Target, a DUF6894 domain-containing protein from Methylobacterium (possibly a single domain of it): MPRYFFDVHDGGPDVDDTGTELAGPDEAYAKAKSLLPNIAREDIPKGGDQSTFTVLVRDEDDYPVYSATLTYSGVRLQR

Starting binder, a nanobody of 126 residues: EVQLVESGGGLVQPGGSLRLSCAASGFTFSKYIMYWVRQAPGKGLEWVATIYNDPSVTYYVDSVKGRFTISRDNAKKSLYLQMNSLRAEDTAVYYCARGKGRGGRRRRRGRDFMYRGQGTLVTVSS

Backbone model:
Amino acid sequence: MPRYFFDVHDGGPDVDDTGTELAGPDEAYAKAKSLLPNIAREDIPKGGDQSTFTVLVRDEDDYPVYSATLTYSGVRLQR
Amino acid sequence: EVQLVESGGGLVQPGGSLRLSCAASGFTFSKYIMYWVRQAPGKGLEWVATIYNDPSVTYYVDSVKGRFTISRDNAKKSLYLQMNSLRAEDTAVYYCARGKGRGGRRRRRGRDFMYRGQGTLVTVSS
């Protein structure tokens, strides 16, 4: 089965050196989409008012094949 | 053997520009994710930018977004950092880095850059 690598960028590089065997690219895209909300759920409460989370999928040749980004922006309103 | 040689540092006034270069040898340059990292006086090592084998895929620390541009020339085995609108807080030794191989993705996030050159000093001062 092809192997895919799921890098996380959430204020610094977290490059996946292990990878995951998946049946094909559609399964890799689905895994990236599922990882992103889990990262945000854990990390948004710990961070400030601005957060950007990116999952980048690489194939076995280390070429990027998919990127998904989630952006959190909070604004402290005056009153 | 893996070798990375940085150049292009110097003294520059705030608002100025510099272009750093890194010459790579001893590995298949086009196959590796490359980084710029820096170390300010009295501080730890800070990740600045990442570029993938696909040179269109880049990431930056928030403090340099819009001012710095990482690029690479795979034919020349060279990595670059264009630094514009320089500020005093950008003063640091800048290192070209290649990531460690497979097997350990969280050993020292932002600090686990196995191969670095000697660095090139950038001083931003009036």
């Amino acid at each position: 089965m092809p192997r895919y690598f799921f890098d996380v960028h959430d204020g610094g590089p977290d490059v996946d050196d292990t990878g995951t065997e998946l049946a094909g690219p559609d399964e890799a895209y689905a895994k990236a989409k599922s990882l992103l909300p889990n990262i945000a759920r854990e990390d948004i409460p710990k961070g400030g008012d601005q957060s950007t989370f990116t999952v980048l999928v690489r194939d076995e040749d280390d070429y990027p094949v998919y990127s998904a980004t989630l952006t959190y922006s909070g604004v402290r309103l005056q009153r | 053997e893996v070798q990375l040689v940085e150049s292009g540092g110097g003294l520059v006034q705030p608002g100025g520009s510099l272009r750093l270069s890194c010459a790579a040898s001893g590995f298949t340059f086009s196959k590796y994710i490359m980084y710029w990292v820096r170390q300010a006086p009295g501080k730890g090592l800070e990740w600045v930018a990442t570029i993938y084998n696909d040179p269109s895929v880049t990431y930056y620390v928030d403090s340099v977004k819009g001012r710095f541009t990482i690029s690479r020339d795979n034919a020349k085995k060279s990595l670059y950092l264009q630094m514009n609108s320089l500020r005093a807080e950008d003063t640091a030794v800048y290192y070209c880095a290649r990531g460690k191989g497979r097997g350990g993705r969280r050993r020292r996030r932002g600090r686990d850059f196995m191969y670095r050159g000697q660095g090139t000093l950038v001083t931003v001062s009036s």

The target site consists of strands and their adjoining loops. It is rich in acidic residues, including Asp7, Asp14, Asp17 and Asp62, and offers nonpolar surface at Pro13, Val15, Leu56 and Pro64. Numbering runs sequentially along each chain and follows no antibody scheme.

All structures and binding effects here are computed, not measured. Each step edits the template, the best design so far, and is compared with it.

## Step 1: T50Y+Y59V+R102I

If T50Y+Y59V+R102I is made, binding is predicted to be poorer. The binder's CDR2 gains an aromatic ring at one position and loses one at another, while CDR3 gives up a positive charge. Neither design can be placed reliably on the target, so contacts offer no explanation.

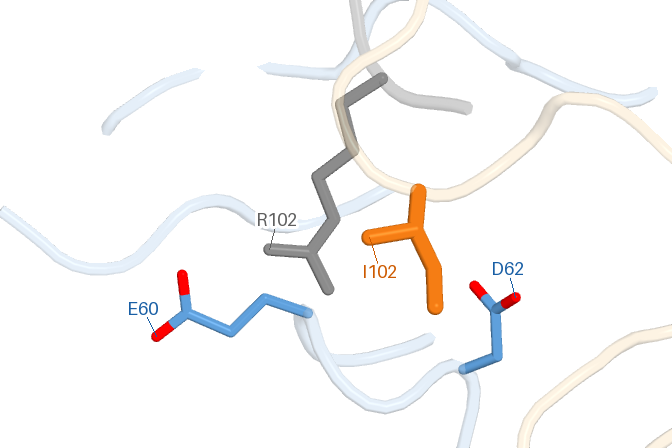
R102I near target Glu60 and Asp62, with the template laid onto the variant's pose, the old side chain gray, the new one orange and target residues blue. Here and below, any dashes link polar atoms that lie close in one sampled model; some don't hold up in repeat predictions, and the text doesn't count them.

## Step 2: Y52R

As a result of Y52R, predicted affinity decreases. A flexible cation replaces an aromatic residue in CDR2. The binding geometry remains uncertain, but added positive charge alone seems insufficient for this acidic target.

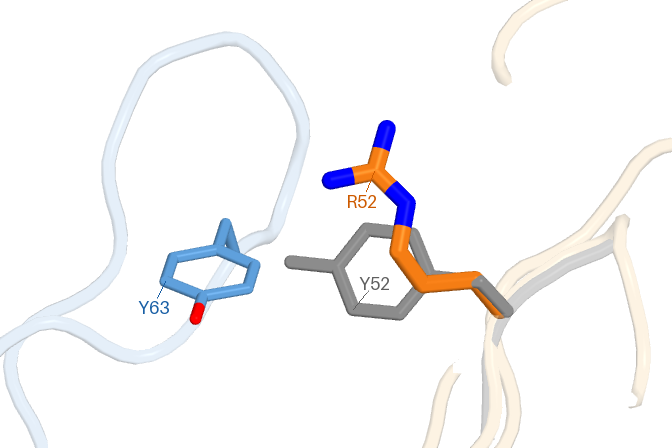
Y52R near target Tyr63, with the template laid onto the variant's pose.

## Step 3: T50L+R105M

Computationally, the binder carrying T50L+R105M compares unfavorably with the template. Nonpolar side chains replace a hydroxyl-bearing residue in CDR2 and a charged one in CDR3, and no dependable interface emerges.

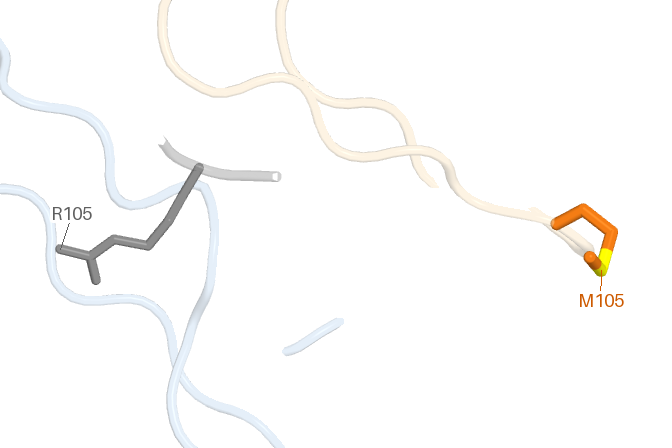
R105M, with the template laid onto the variant's pose and no target residue close enough to draw.

## Step 4: R106G

The R106G variant is predicted to bind less tightly than the template. Glycine removes a charge from CDR3 and frees its backbone, but the complex is too uncertain to show why this costs binding.

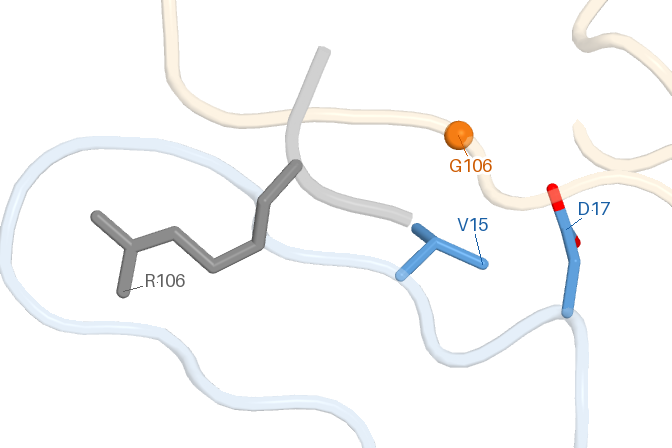
R106G near target Val15 and Asp17, with the template laid onto the variant's pose.

## Step 5: Y52T+R105N

With Y52T+R105N, modelled binding weakens. Large side chains in CDR2 and CDR3 become smaller, neutral polar ones. There are again no trustworthy contacts to compare.

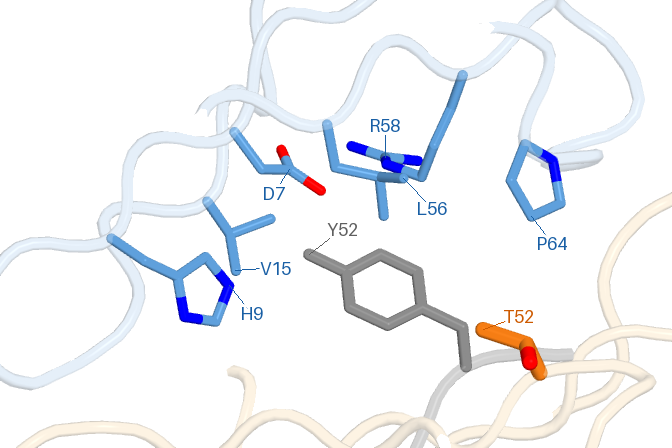
Y52T with target Asp7, His9, Val15, Leu56, Arg58 and Pro64.

## Step 6: G101K

If G101K is made, poorer binding is expected. Lysine adds charge to CDR3 and restricts its backbone, without settling where the binder sits. The starting design remains the template.

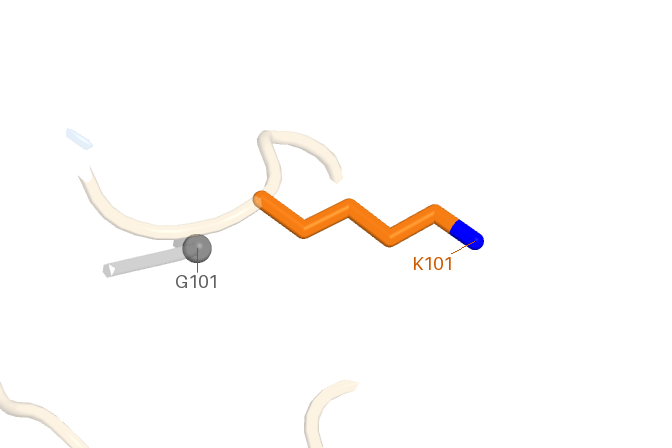
G101K, with no target residue close enough to draw.

## Step 7: G101K+G103R+R106G

As a result of G101K+G103R+R106G, predicted affinity increases, and this variant becomes the template. The binder now takes a defined position, with the backbone of its Gly106 hydrogen-bonded to target Thr18. Its Lys101 and Arg103 make no persistent contact at this stage.

G101K and R106G are each unfavorable alone, and G103R is untested alone, so the gain belongs to the combination. Redistributing glycines and charges plausibly lets CDR3 adopt a shape that fits the target.

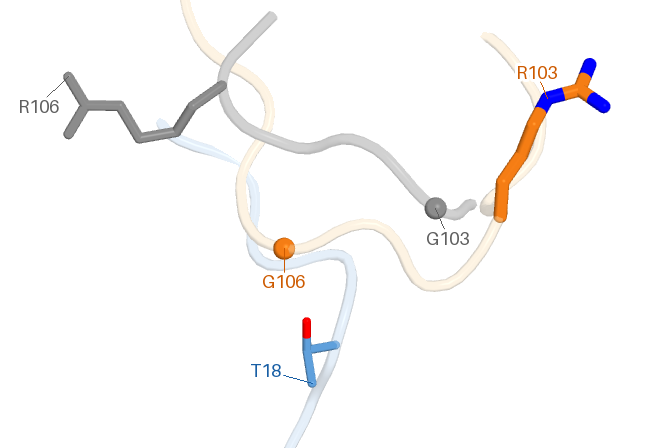
R106G and G103R with target Thr18, the preceding design laid onto the variant's pose.

## Step 8: Y59S

Computationally, the binder carrying Y59S fares far worse than the template. Tyr59 in CDR2 rests against target His9 and Thr54; with serine, the binder has no reliable placement. Serine keeps a hydroxyl but lacks the ring, suggesting that reach and packing surface matter here.

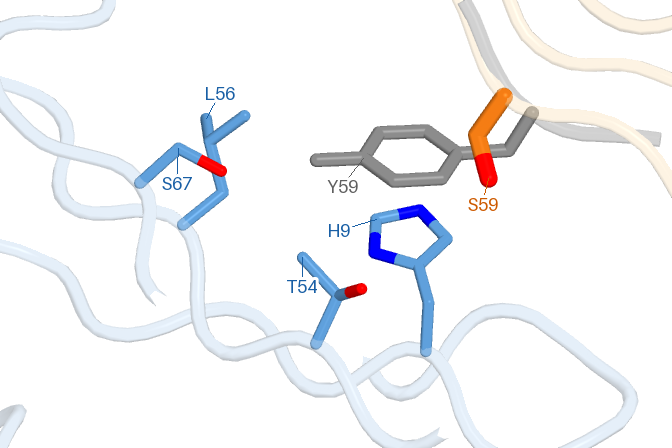
Y59S with target His9, Thr54, Leu56 and Ser67.

## Step 9: G106R+M114F

The G106R+M114F variant is predicted to bind less tightly than the template. In the template's CDR3, Gly106 bonds through its backbone to target Thr18, while Met114 has no lasting contact. The variant's position is uncertain. Arginine may obstruct the backbone's close approach, although this step cannot separate the edits.

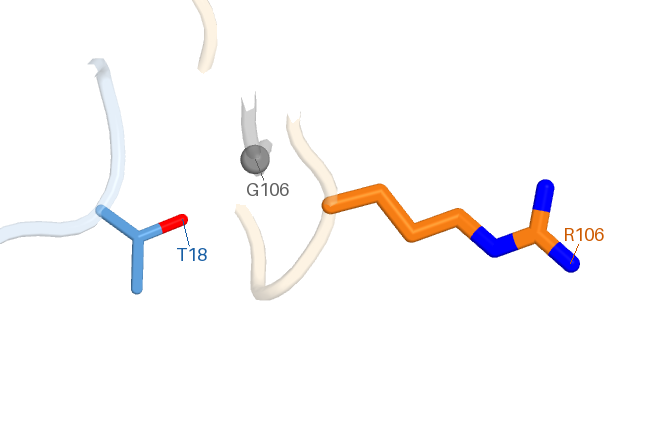
G106R with target Thr18.

## Step 10: D54N+G106R+M114F

With D54N+G106R+M114F, modelled binding weakens. The additional edit neutralizes Asp54 in CDR2, which lies against target Tyr63 and Pro64. Removing an acid might suit this target, but it does not restore a defined complex alongside the other two edits.

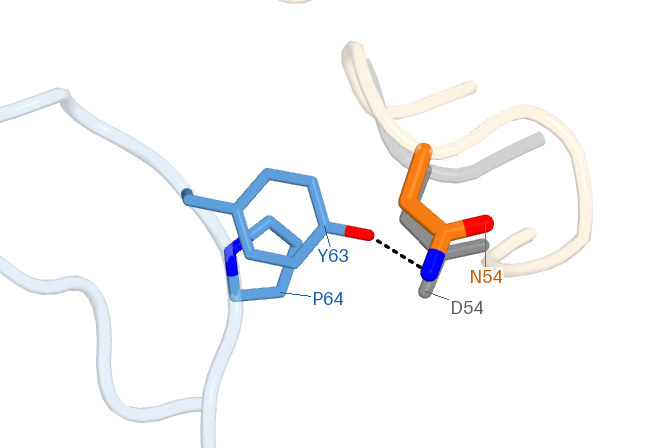
D54N with target Tyr63 and Pro64.

## Step 11: Y52F

If Y52F is made, binding is expected to be far poorer. Binder Tyr52 hydrogen-bonds to target Asp7 and His9 while nestling against His9, Leu56, Arg58 and Pro64. Phenylalanine lacks only the hydroxyl, yet the binder loses its well-defined placement. The hydrogen bonds therefore appear to anchor CDR2 in a way the ring alone cannot.

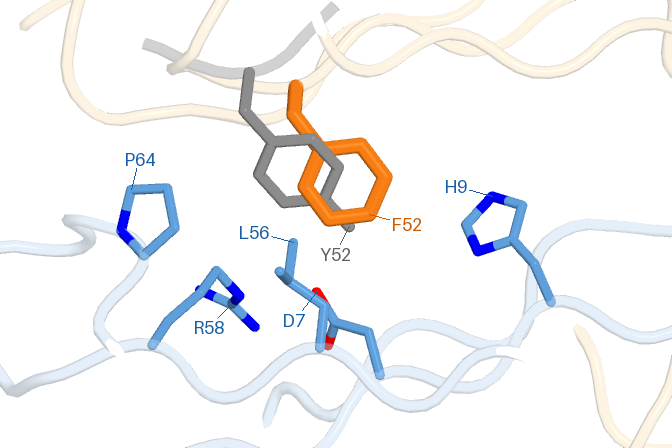
Y52F with target Asp7, His9, Leu56, Arg58 and Pro64.

## Step 12: M114F

As a result of M114F, predicted affinity increases, and the edit enters the template. Neither side chain touches the target consistently, so contacts do not explain the gain; the rigid ring may support CDR3 from within. This result also points to G106R as the likely liability in step 9.

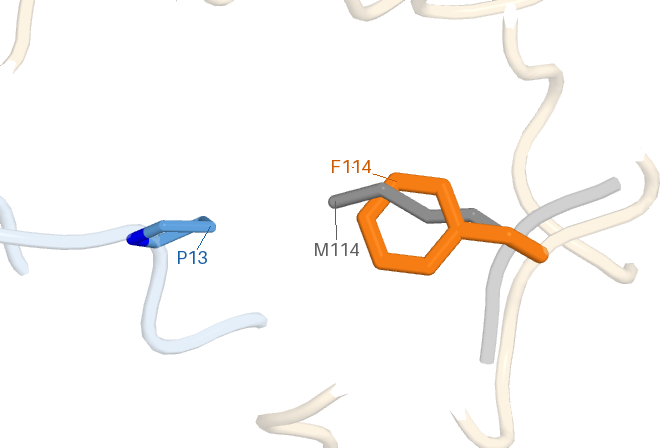
M114F with target Pro13.

## Step 13: G106Q

Computationally, the binder carrying G106Q compares very unfavorably with the template. Binder Gly106 now makes backbone hydrogen bonds with target Asp17 and Thr18, and glutamine leaves the complex ill-defined. Because glutamine is neutral, bulk or lost backbone freedom is a likelier cause than charge.

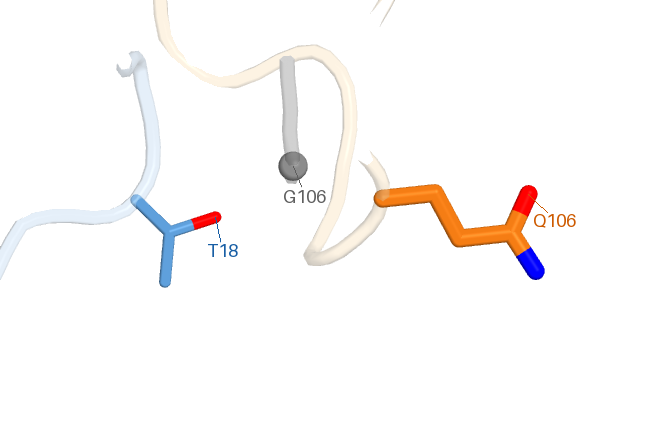
G106Q with target Thr18.

## Step 14: D54N+G106R+F113D

The D54N+G106R+F113D variant is predicted to bind far less tightly than the template. It alters the CDR2 residue beside target Tyr63 and Pro64 and removes the glycine paired with target Asp17 and Thr18. It also puts an acid in CDR3 where Phe113 grazes the target's nonpolar Pro13 and Val15. No reliable complex remains, and the loss cannot be apportioned.

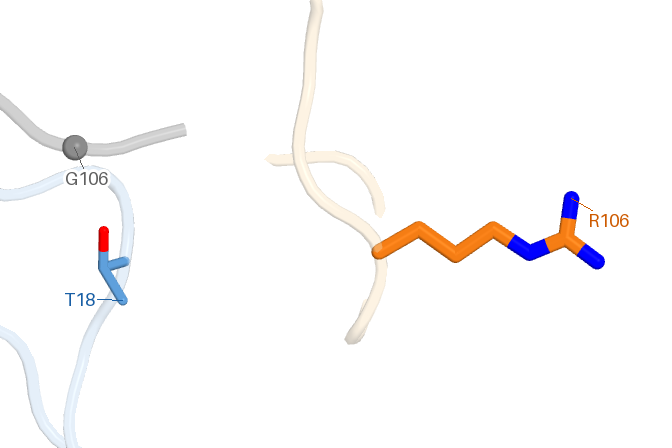
G106R with target Thr18, the variant laid onto the template's pose.

## Step 15: R111L

With R111L, modelled binding improves, and the edit is carried forward. Neither arginine nor leucine holds a target contact in this comparison, so the cause is unclear. One possibility is reduced repulsion within the arginine-rich CDR3.

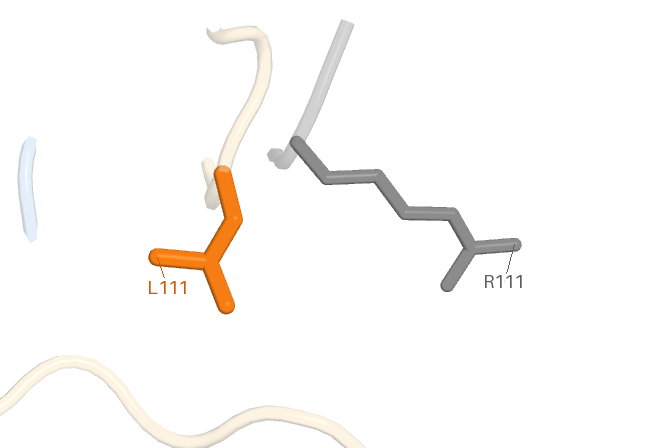
R111L, with no target residue close enough to draw.

## Step 16: G99P+R102P+G106R

If G99P+R102P+G106R is made, much poorer binding is predicted. In CDR3, position 99 still lacks a persistent contact and position 102 still only brushes target Asp17. Arg106, however, merely skims target Asp17 and Thr18, where Gly106 forms backbone hydrogen bonds.

The disruption spreads: binder Gly104 loses its backbone bond to target Asp17, while binder Asn53 and Lys101 lose a hydrogen bond and a salt bridge, respectively, to target Asp62. This fits a need for glycine at 106, though the prolines may also distort the loop.

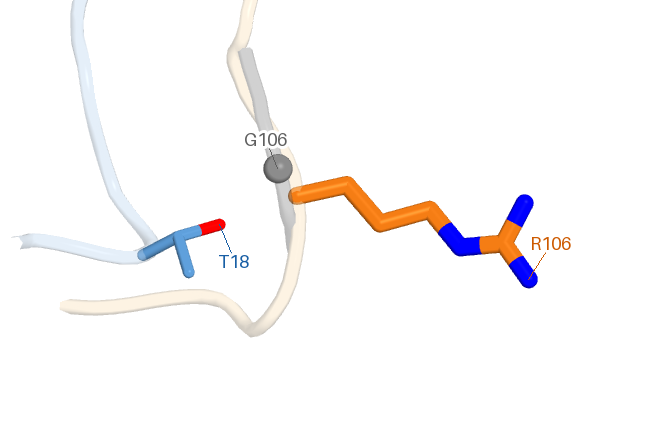
G106R with target Thr18.

## Step 17: D54K+G99L

As a result of D54K+G99L, predicted affinity increases, and both edits join the template. In CDR2, Lys54 retains the packing against target Tyr63 and Pro64, with a charge that may better suit that acidic loop. In CDR3, Leu99 reaches target Val15, where glycine offers no lasting contact.

Binder Tyr59 also gains contact with target Leu56, and binder Leu111 with target Pro13, while the salt bridge from binder Lys101 to target Asp62 disappears. Broader nonpolar packing may outweigh that loss, but neither edit is tested alone.

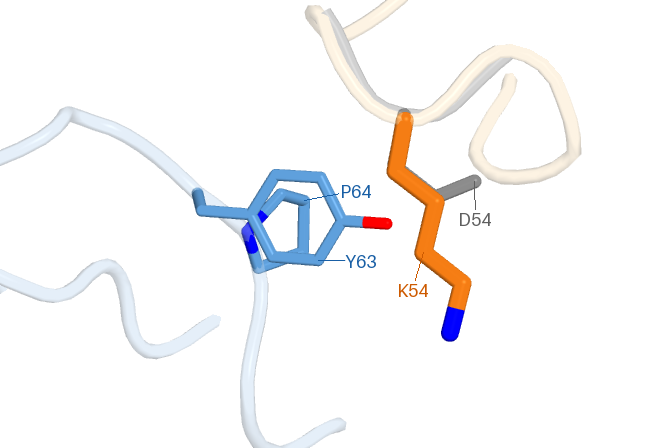
D54K with target Tyr63 and Pro64.

## Step 18: N53L

Computationally, the binder carrying N53L binds comparably to the template, which stays unchanged. Asn53 in CDR2 hydrogen-bonds to the backbone of target Asp61 and Asp62 and leans on Tyr63; leucine simply rests against Asp62.

Elsewhere, binder Tyr59 gains a hydrogen bond to target Ser67, and binder Arg102 gains one to the backbone of target Glu60. Binder Gly104 exchanges its backbone pairing with target Asp17 for a different hydrogen bond to that residue. These gains and losses may roughly cancel.

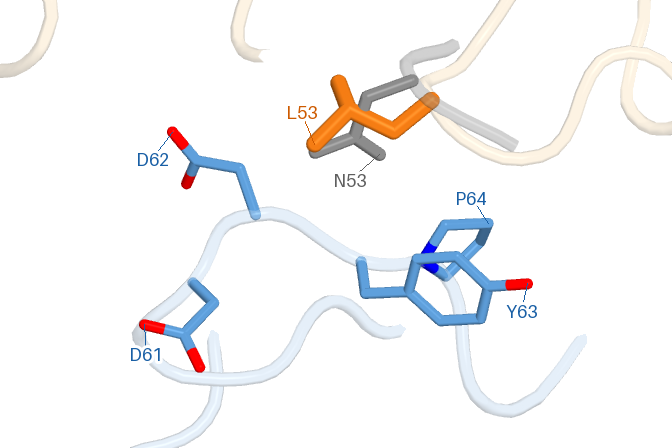
N53L with target Asp61, Asp62, Tyr63 and Pro64.

## The design and its interface

The best design overall comes from step 17: EVQLVESGGGLVQPGGSLRLSCAASGFTFSKYIMYWVRQAPGKGLEWVATIYNKPSVTYYVDSVKGRFTISRDNAKKSLYLQMNSLRAEDTAVYYCARLKKRRGRGRRRGLDFFYRGQGTLVTVSS

It carries D54K+G99L+G101K+G103R+R106G+R111L+M114F and is predicted to bind far better than the starting design, through a confidently modelled interface.

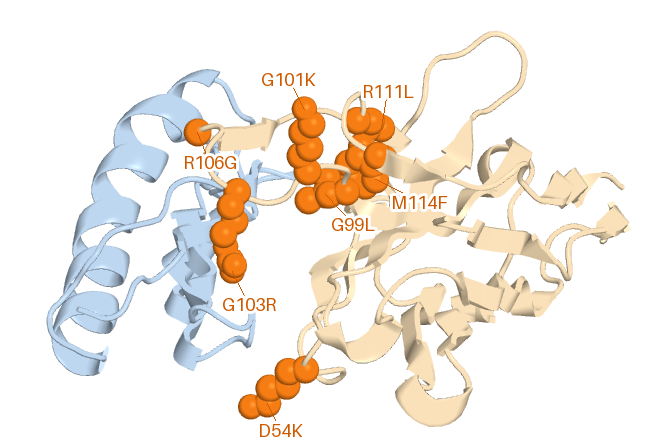
The whole final complex, with the target pale blue, the binder pale orange and side chains that differ from the start as orange spheres.

In CDR2, the predictions favor tyrosine at 52, with its hydroxyl directed at target Asp7 and His9, and tyrosine at 59, lying across target His9, Thr54 and Leu56. Position 53 accepts asparagine or leucine. Around these anchors, binder Val57 covers target Leu56 and Pro64, while binder Tyr35, Trp47 and Leu111 meet target Pro13. Binder Lys54 and Leu99 are favored as a pair, and Phe114 apparently helps indirectly.

In CDR3, the favored design brings its backbone close to the target: Gly104 and Gly106 pair with target Asp17, and Arg108 with target Val15. Salt bridges join binder Arg103 to target Asp62, binder Arg107 and Arg109 to target Asp14, and binder Arg108 to target Asp17, although their individual contributions are untested.

The predictions argue against removing the hydroxyl at 52, shrinking the side chain at 59, or replacing glycine at 106 with a bulky residue once this interface has formed. They favor positive charge placed near the target's acids and supported by nonpolar packing, rather than simply more of it.